Scientist: The residue that stands out at this site is a histidine, at the very end of the target chain and beside a largely hydrophobic surface. The target comes from a Micrococcales 4-chlorobenzoate-CoA ligase, and the binder is a nanobody, numbered sequentially along its chain.

Target: MNVSPDAVEHVLADVDGVAEACVVGLPDDEWGQSVTAVLVLRPGATAPTLATVRAAVAGRLGAPSAPRGVVVVGSLPLRGPGKPDRSAVAVLARDLLAH

Starting design: QVQLQESGGGLVQAGGSLRLSCAASGRTFSIKYVGWFRQAPGKEREFVAAIRRNVTNTKYVDSVKGRFTISRDNSKNTVYLEMNSLKPEDTAVYYCGATEFIPVDVVIVDLYPYWGQGTQVTVSS

Predicted starting complex, target first:
Amino acid sequence: MNVSPDAVEHVLADVDGVAEACVVGLPDDEWGQSVTAVLVLRPGATAPTLATVRAAVAGRLGAPSAPRGVVVVGSLPLRGPGKPDRSAVAVLARDLLAH
Amino acid sequence: QVQLQESGGGLVQAGGSLRLSCAASGRTFSIKYVGWFRQAPGKEREFVAAIRRNVTNTKYVDSVKGRFTISRDNSKNTVYLEMNSLKPEDTAVYYCGATEFIPVDVVIVDLYPYWGQGTQVTVSS
């Protein structure tokens, strides 16, 4: 099932506490392949719960689009000014999920 | 959706040992990290130790390395903190926190949305 990373990122940017989001598809030991959201939190914000993140995405885009994995980083790797490097984000997320 | 309950605190003499437990209930399968934090009067809650659910991965604050051991029993949904060679400066309320996210830095309190009510550890001279 194909998930639109851009659509999910748009929804996640509206979740309280989330400053930035980048979405990648990664292997998941429990579900095989999963949508993974890489989030930057707003300064001083407490992270949302997974239920909140999944409900926001499922409500607007359907359950298959809802992230099963979430990684929180201090900043997203960039390809240019204001442009996240999705390949670099995927590598970072995979490494963090594995360790 | 996740409930945490600490136990095992108490009064102990310096040099003694205690074992804390953090029992989780609810949607526990989604938990990625459990961390122990502590708060002494007048201080902020500080990181003590964290353990990842399905990978052998632990982290400790330097002041407890070699003295404290974090472990887990997945069949009981429980994380333990074995505290040996206790010092008066270890006196605090110990809290367990849980997160369903993988943080780049597990020591940051704001990354844990779920908390227990805490258990008091008092180490006397």

How do they fit together?

Colleague: The structures are computed, and so is every judgment of whether a mutation helps, hurts or preserves binding; nothing is measured. The binder's CDR3 pairs with the target strand V70 to V72 and covers the stretch from A45 to L50. CDR2 meets the target's L96, L97 and that histidine, H99. Binder F29 touches target W31, and binder R53 forms a salt bridge with target E30.

Scientist: What does Y114D do, at the end of CDR3?

Colleague: It is predicted to weaken binding greatly. The tyrosine lies against target T49, whereas the aspartate variant cannot be placed reliably. A short, charged side chain probably cannot replace the ring's broad surface.

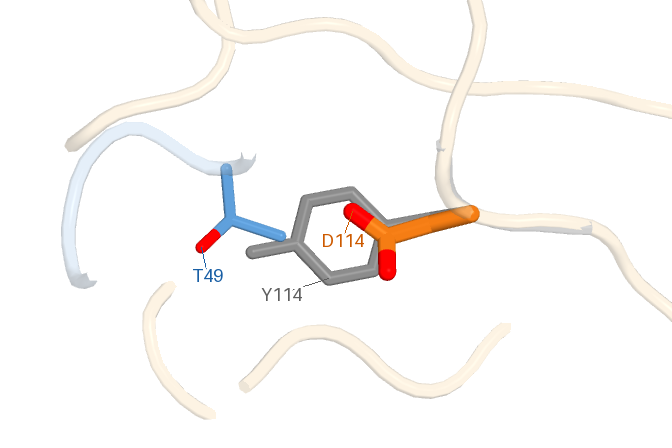
Y114D near target T49, with the variant laid onto the earlier design's pose, the old side chain gray, the new one orange and the target blue. Each close-up shows one of several predicted models, with close polar atoms joined by dashes; the description keeps to bonds found in a majority of the models.

Scientist: And F101V, also in CDR3?

Colleague: That variant comes out far behind in the prediction. The phenylalanine nestles among target A47, P48, T49, L50, V70 and V72, and with valine the pose becomes uncertain. Valine is hydrophobic too, but likely too short to reach into this pocket.

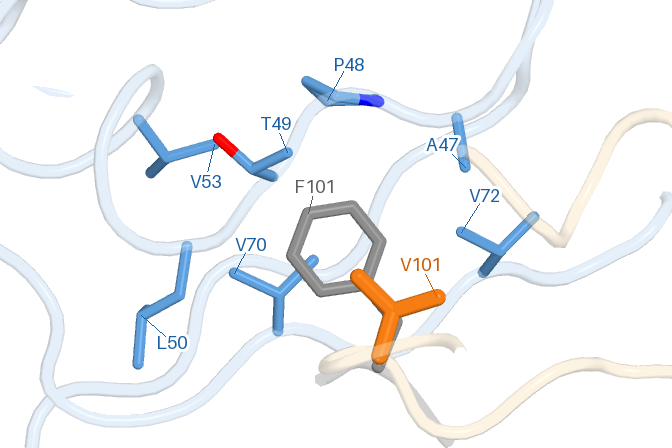
F101V with target A47 to L50, V53, V70 and V72.

Scientist: What about Y33K in CDR1?

Colleague: The mutation is predicted to destabilize the complex severely. The tyrosine only grazes target H99, yet lysine leaves no dependable pose. So small a contact doesn't explain the loss; the ring may support the binder's own loops.

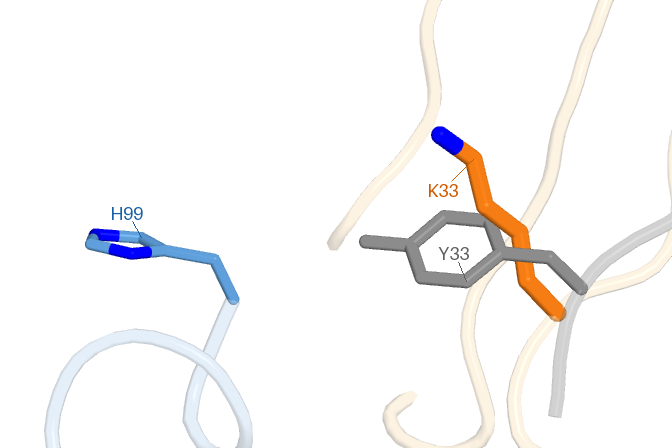
Y33K beside target H99.

Scientist: How does N57V fare in CDR2?

Colleague: It comes out behind in the prediction. The asparagine hydrogen-bonds to the backbone of target H99. Valine's side chain cannot do that, which may be why the variant's placement is uncertain.

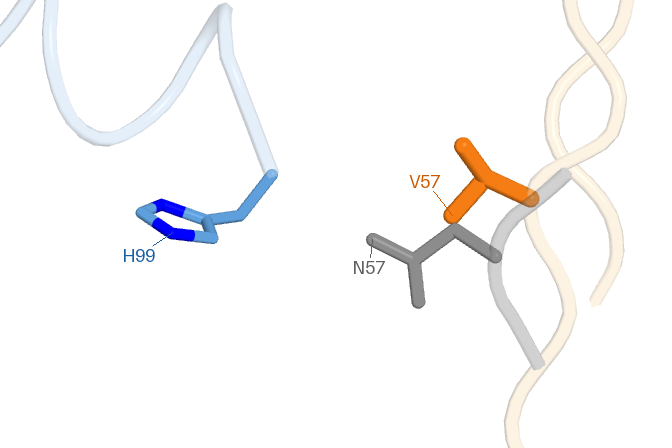
N57V beside target H99.

Scientist: And V104L in CDR3?

Colleague: Predicted binding is about unchanged, so valine stays. Both residues pair backbone to backbone with target V72 and touch V73 and L96. The extra carbon seems to add nothing useful.

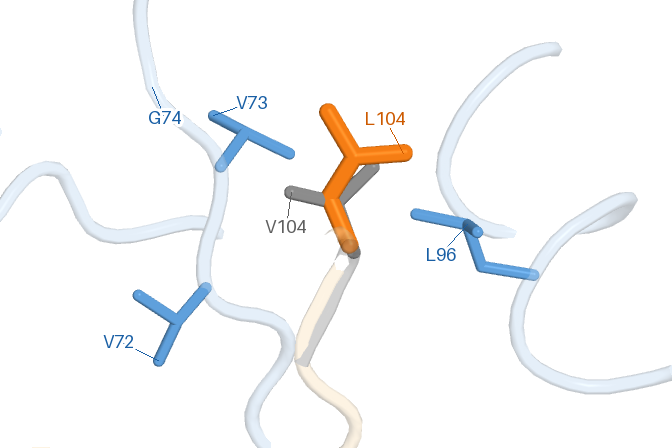
V104L with target V72, V73, G74 and L96.

Scientist: What happens with R52G in CDR2?

Colleague: Binding is predicted to weaken sharply. The arginine hydrogen-bonds to the backbone of target L96, L97 and H99 and rests against the latter two. Carbonyls left exposed at the end of a helix are natural partners for its guanidinium group. Glycine offers no side chain, and no reliable pose emerges.

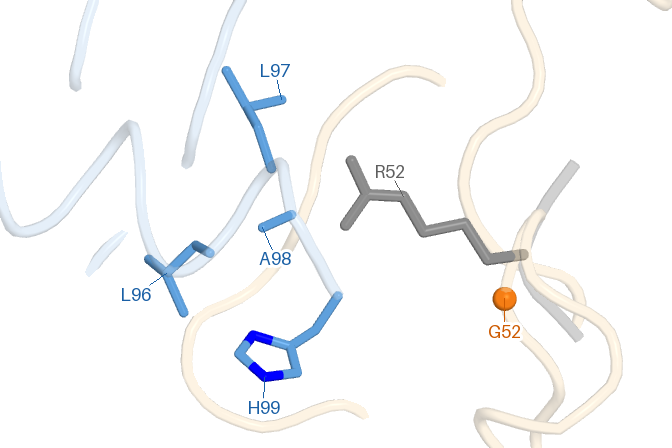
R52G with target L96 to H99.

Scientist: Does Y114N change anything?

Colleague: Yes, it falls far behind in the prediction. In place of tyrosine's contact with target T49, there is again no trustworthy pose. Asparagine is neutral, so charge alone is unlikely to explain the aspartate result. Both lack the ring.

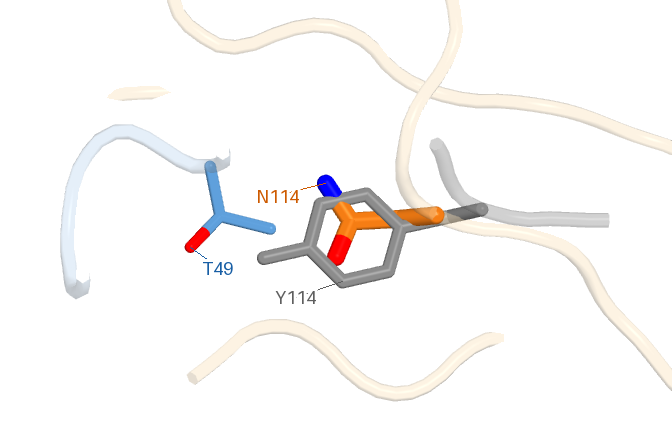
Y114N beside target T49.

Scientist: What about P103N in CDR3?

Colleague: It is predicted to destabilize the complex greatly. The proline just brushes target V72, and the asparagine variant has no clear placement. A polar amide may be poorly suited to that hydrophobic neighbor, though the contacts leave the cause open.

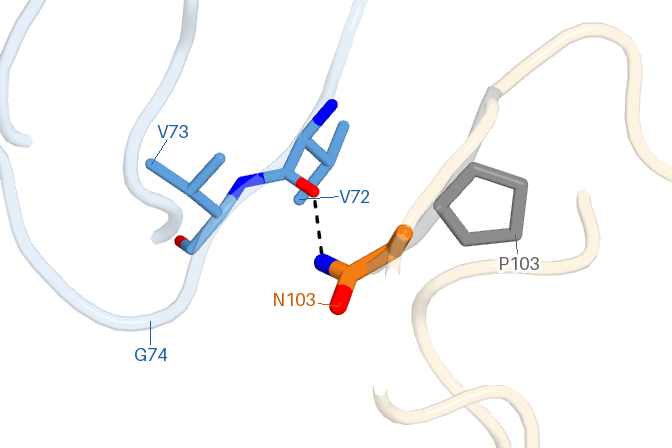
P103N with target V72, V73 and G74.

Scientist: And D110N, further along CDR3?

Colleague: This mutation is predicted to strengthen binding. Like aspartate, asparagine touches target A45 and keeps a backbone hydrogen bond with A47, but it adds a hydrogen bond to the backbone of G44. Its amide can donate to a carbonyl, which a carboxylate cannot, and that plausibly accounts for the gain. The working design now carries D110N.

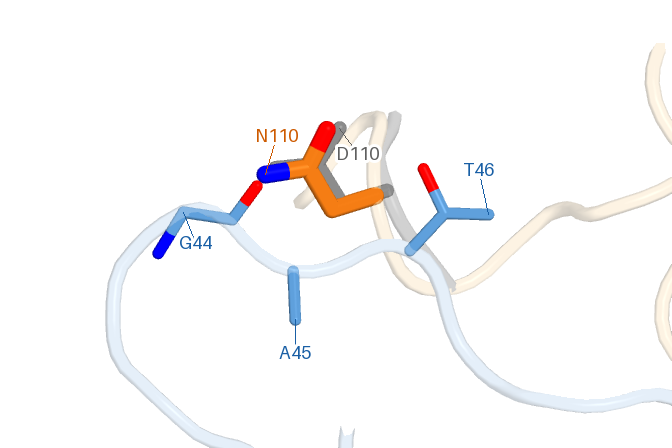
D110N with target G44, A45 and T46.

Scientist: How does R52V do on that background?

Colleague: It comes out far behind in the prediction. Arginine's hydrogen bonds to the backbone of target L96, L97 and H99 give way to an uncertain pose. Valine has more bulk than glycine, but both lack the reach and the donors that this helix end appears to need.

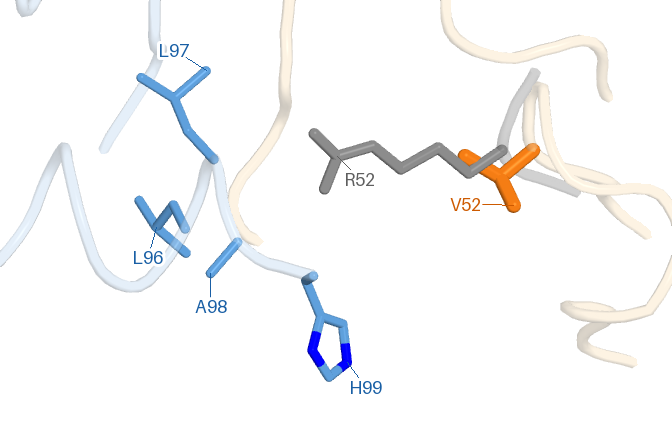
R52V with target L96 to H99.

Scientist: What does F101L do?

Colleague: It comes out roughly level in the prediction, and phenylalanine stays. Leucine keeps target V70 and V72 but gives up A47 through L50. Meanwhile binder I102 gains contact with target V71, and binder N110 with target T46. Those shifts, and a longer reach than valine's, may compensate.

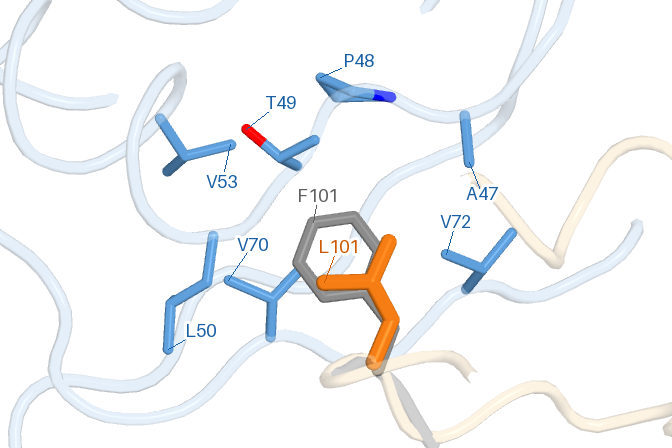
F101L with target A47 to L50, V53, V70 and V72.

Scientist: And V104A?

Colleague: It is predicted to strengthen binding greatly. Alanine keeps the backbone bond with target V72 and the contact with V73, and touches L96, which valine no longer does in the working design. Yet leucine also touches L96 without any benefit, so the contacts don't explain the gain. Perhaps a small side chain lets the strands settle together more easily. The working design becomes D110N+V104A.

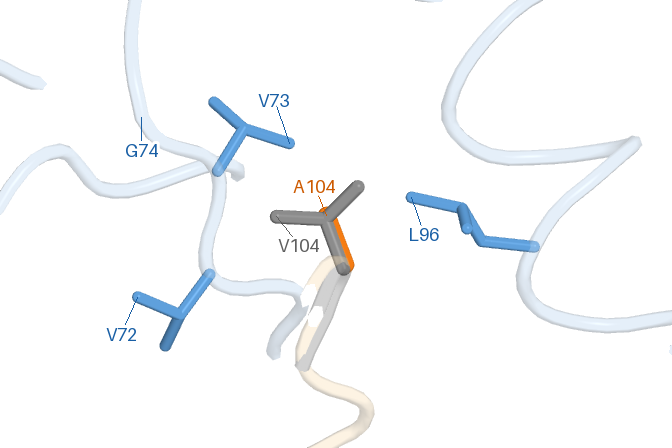
V104A with target V72, V73, G74 and L96.

Scientist: What about F101Y?

Colleague: The prediction puts it far behind. Tyrosine keeps phenylalanine's contacts and adds hydrogen bonds to the backbone of target P48, T49 and L50. Binder N110 also gains a bond to the backbone of target A45, and binder L111 reaches target L41. Nothing there accounts for the loss. Burying a hydroxyl in a snug, hydrophobic pocket may cost more than the new bonds repay.

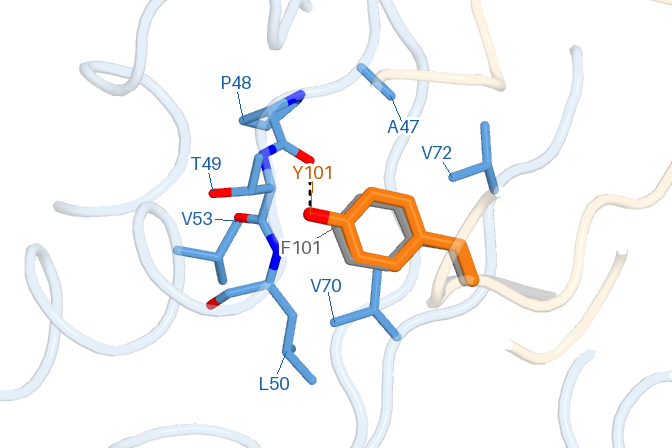
F101Y with target A47 to L50, V53, V70 and V72.

Scientist: How does Y114G fare?

Colleague: It is predicted to weaken binding. Tyrosine covers target T49, while glycine makes no lasting contact with the target. Together with aspartate and asparagine, this suggests that the ring's surface matters.

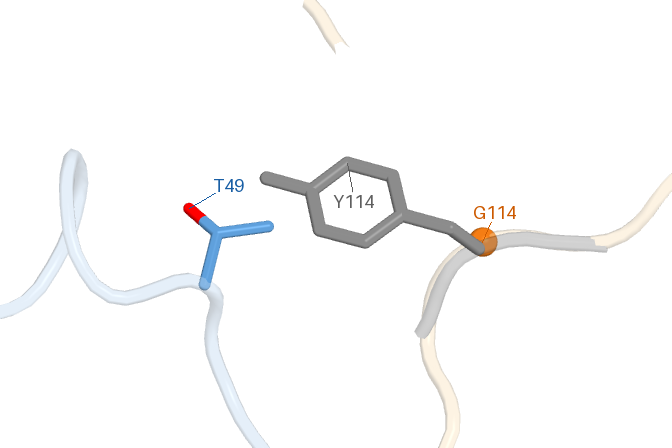
Y114G beside target T49.

Scientist: And P103L?

Colleague: That variant comes out ahead in the prediction. Leucine sits firmly against target V72, which proline only skims. Binder I102 gains contact with target V71 and binder L111 with target L41, although binder R52 loses its hydrogen bond and contact with target H99. Since asparagine also removes the proline and fares poorly, the benefit likely comes from hydrophobic bulk. P103L joins the working design.

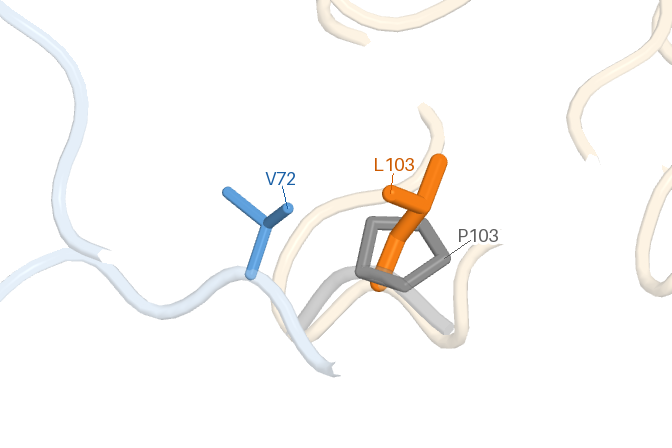
P103L beside target V72.

Scientist: What does L111Y do in CDR3?

Colleague: It is predicted to leave the complex about as stable, so leucine stays. Either side chain lies against target L41 and V72, and with tyrosine, binder R52 touches target H99 again. This spot seems to accept either an aliphatic or an aromatic surface.

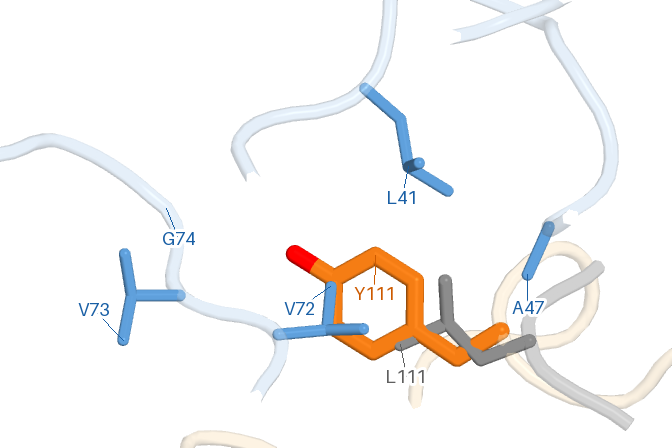
L111Y with target L41, A47, V72, V73 and G74.

Scientist: Which design is best overall?

Colleague: P103L+V104A+D110N, which comes out far ahead of the starting design in the prediction and has a confidently modelled interface. The initial contacts with target E30 and W31 are absent from it.

Final design: QVQLQESGGGLVQAGGSLRLSCAASGRTFSIKYVGWFRQAPGKEREFVAAIRRNVTNTKYVDSVKGRFTISRDNSKNTVYLEMNSLKPEDTAVYYCGATEFILADVVIVNLYPYWGQGTQVTVSS

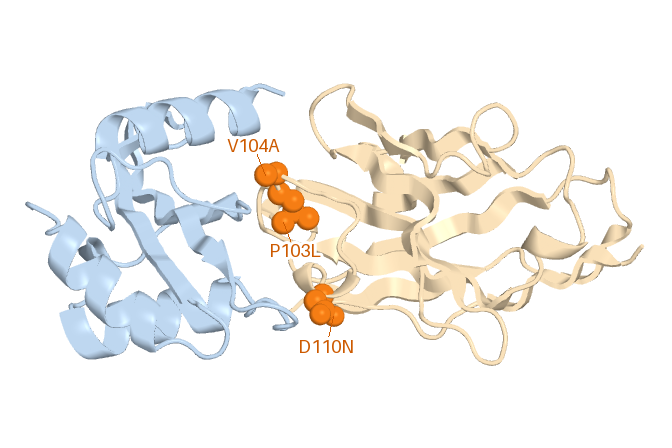
The final complex, with the target pale blue, the binder pale orange and the side chains that differ from the start as orange spheres.

Scientist: So what does this target want from a binder?

Colleague: The predictions favor a CDR3 that pairs with the target's strand, through the backbone of binder I102 and A104 to target V70 and V72. Around that pairing, they favor phenylalanine or leucine in the pocket at binder position 101, leucine at 103, a small alanine at 104, leucine or tyrosine at 111, and tyrosine at 114 over target T49. The polar contacts go to the target's backbone: binder N110 to G44, binder R52 to L96 and L97, and binder N57 to H99.

On the binder, they argue against valine or tyrosine at 101, asparagine at 103, small or short polar residues at 114, and lysine in place of Y33. They also argue against stripping the hydrogen-bonding side chains from 52 and 57.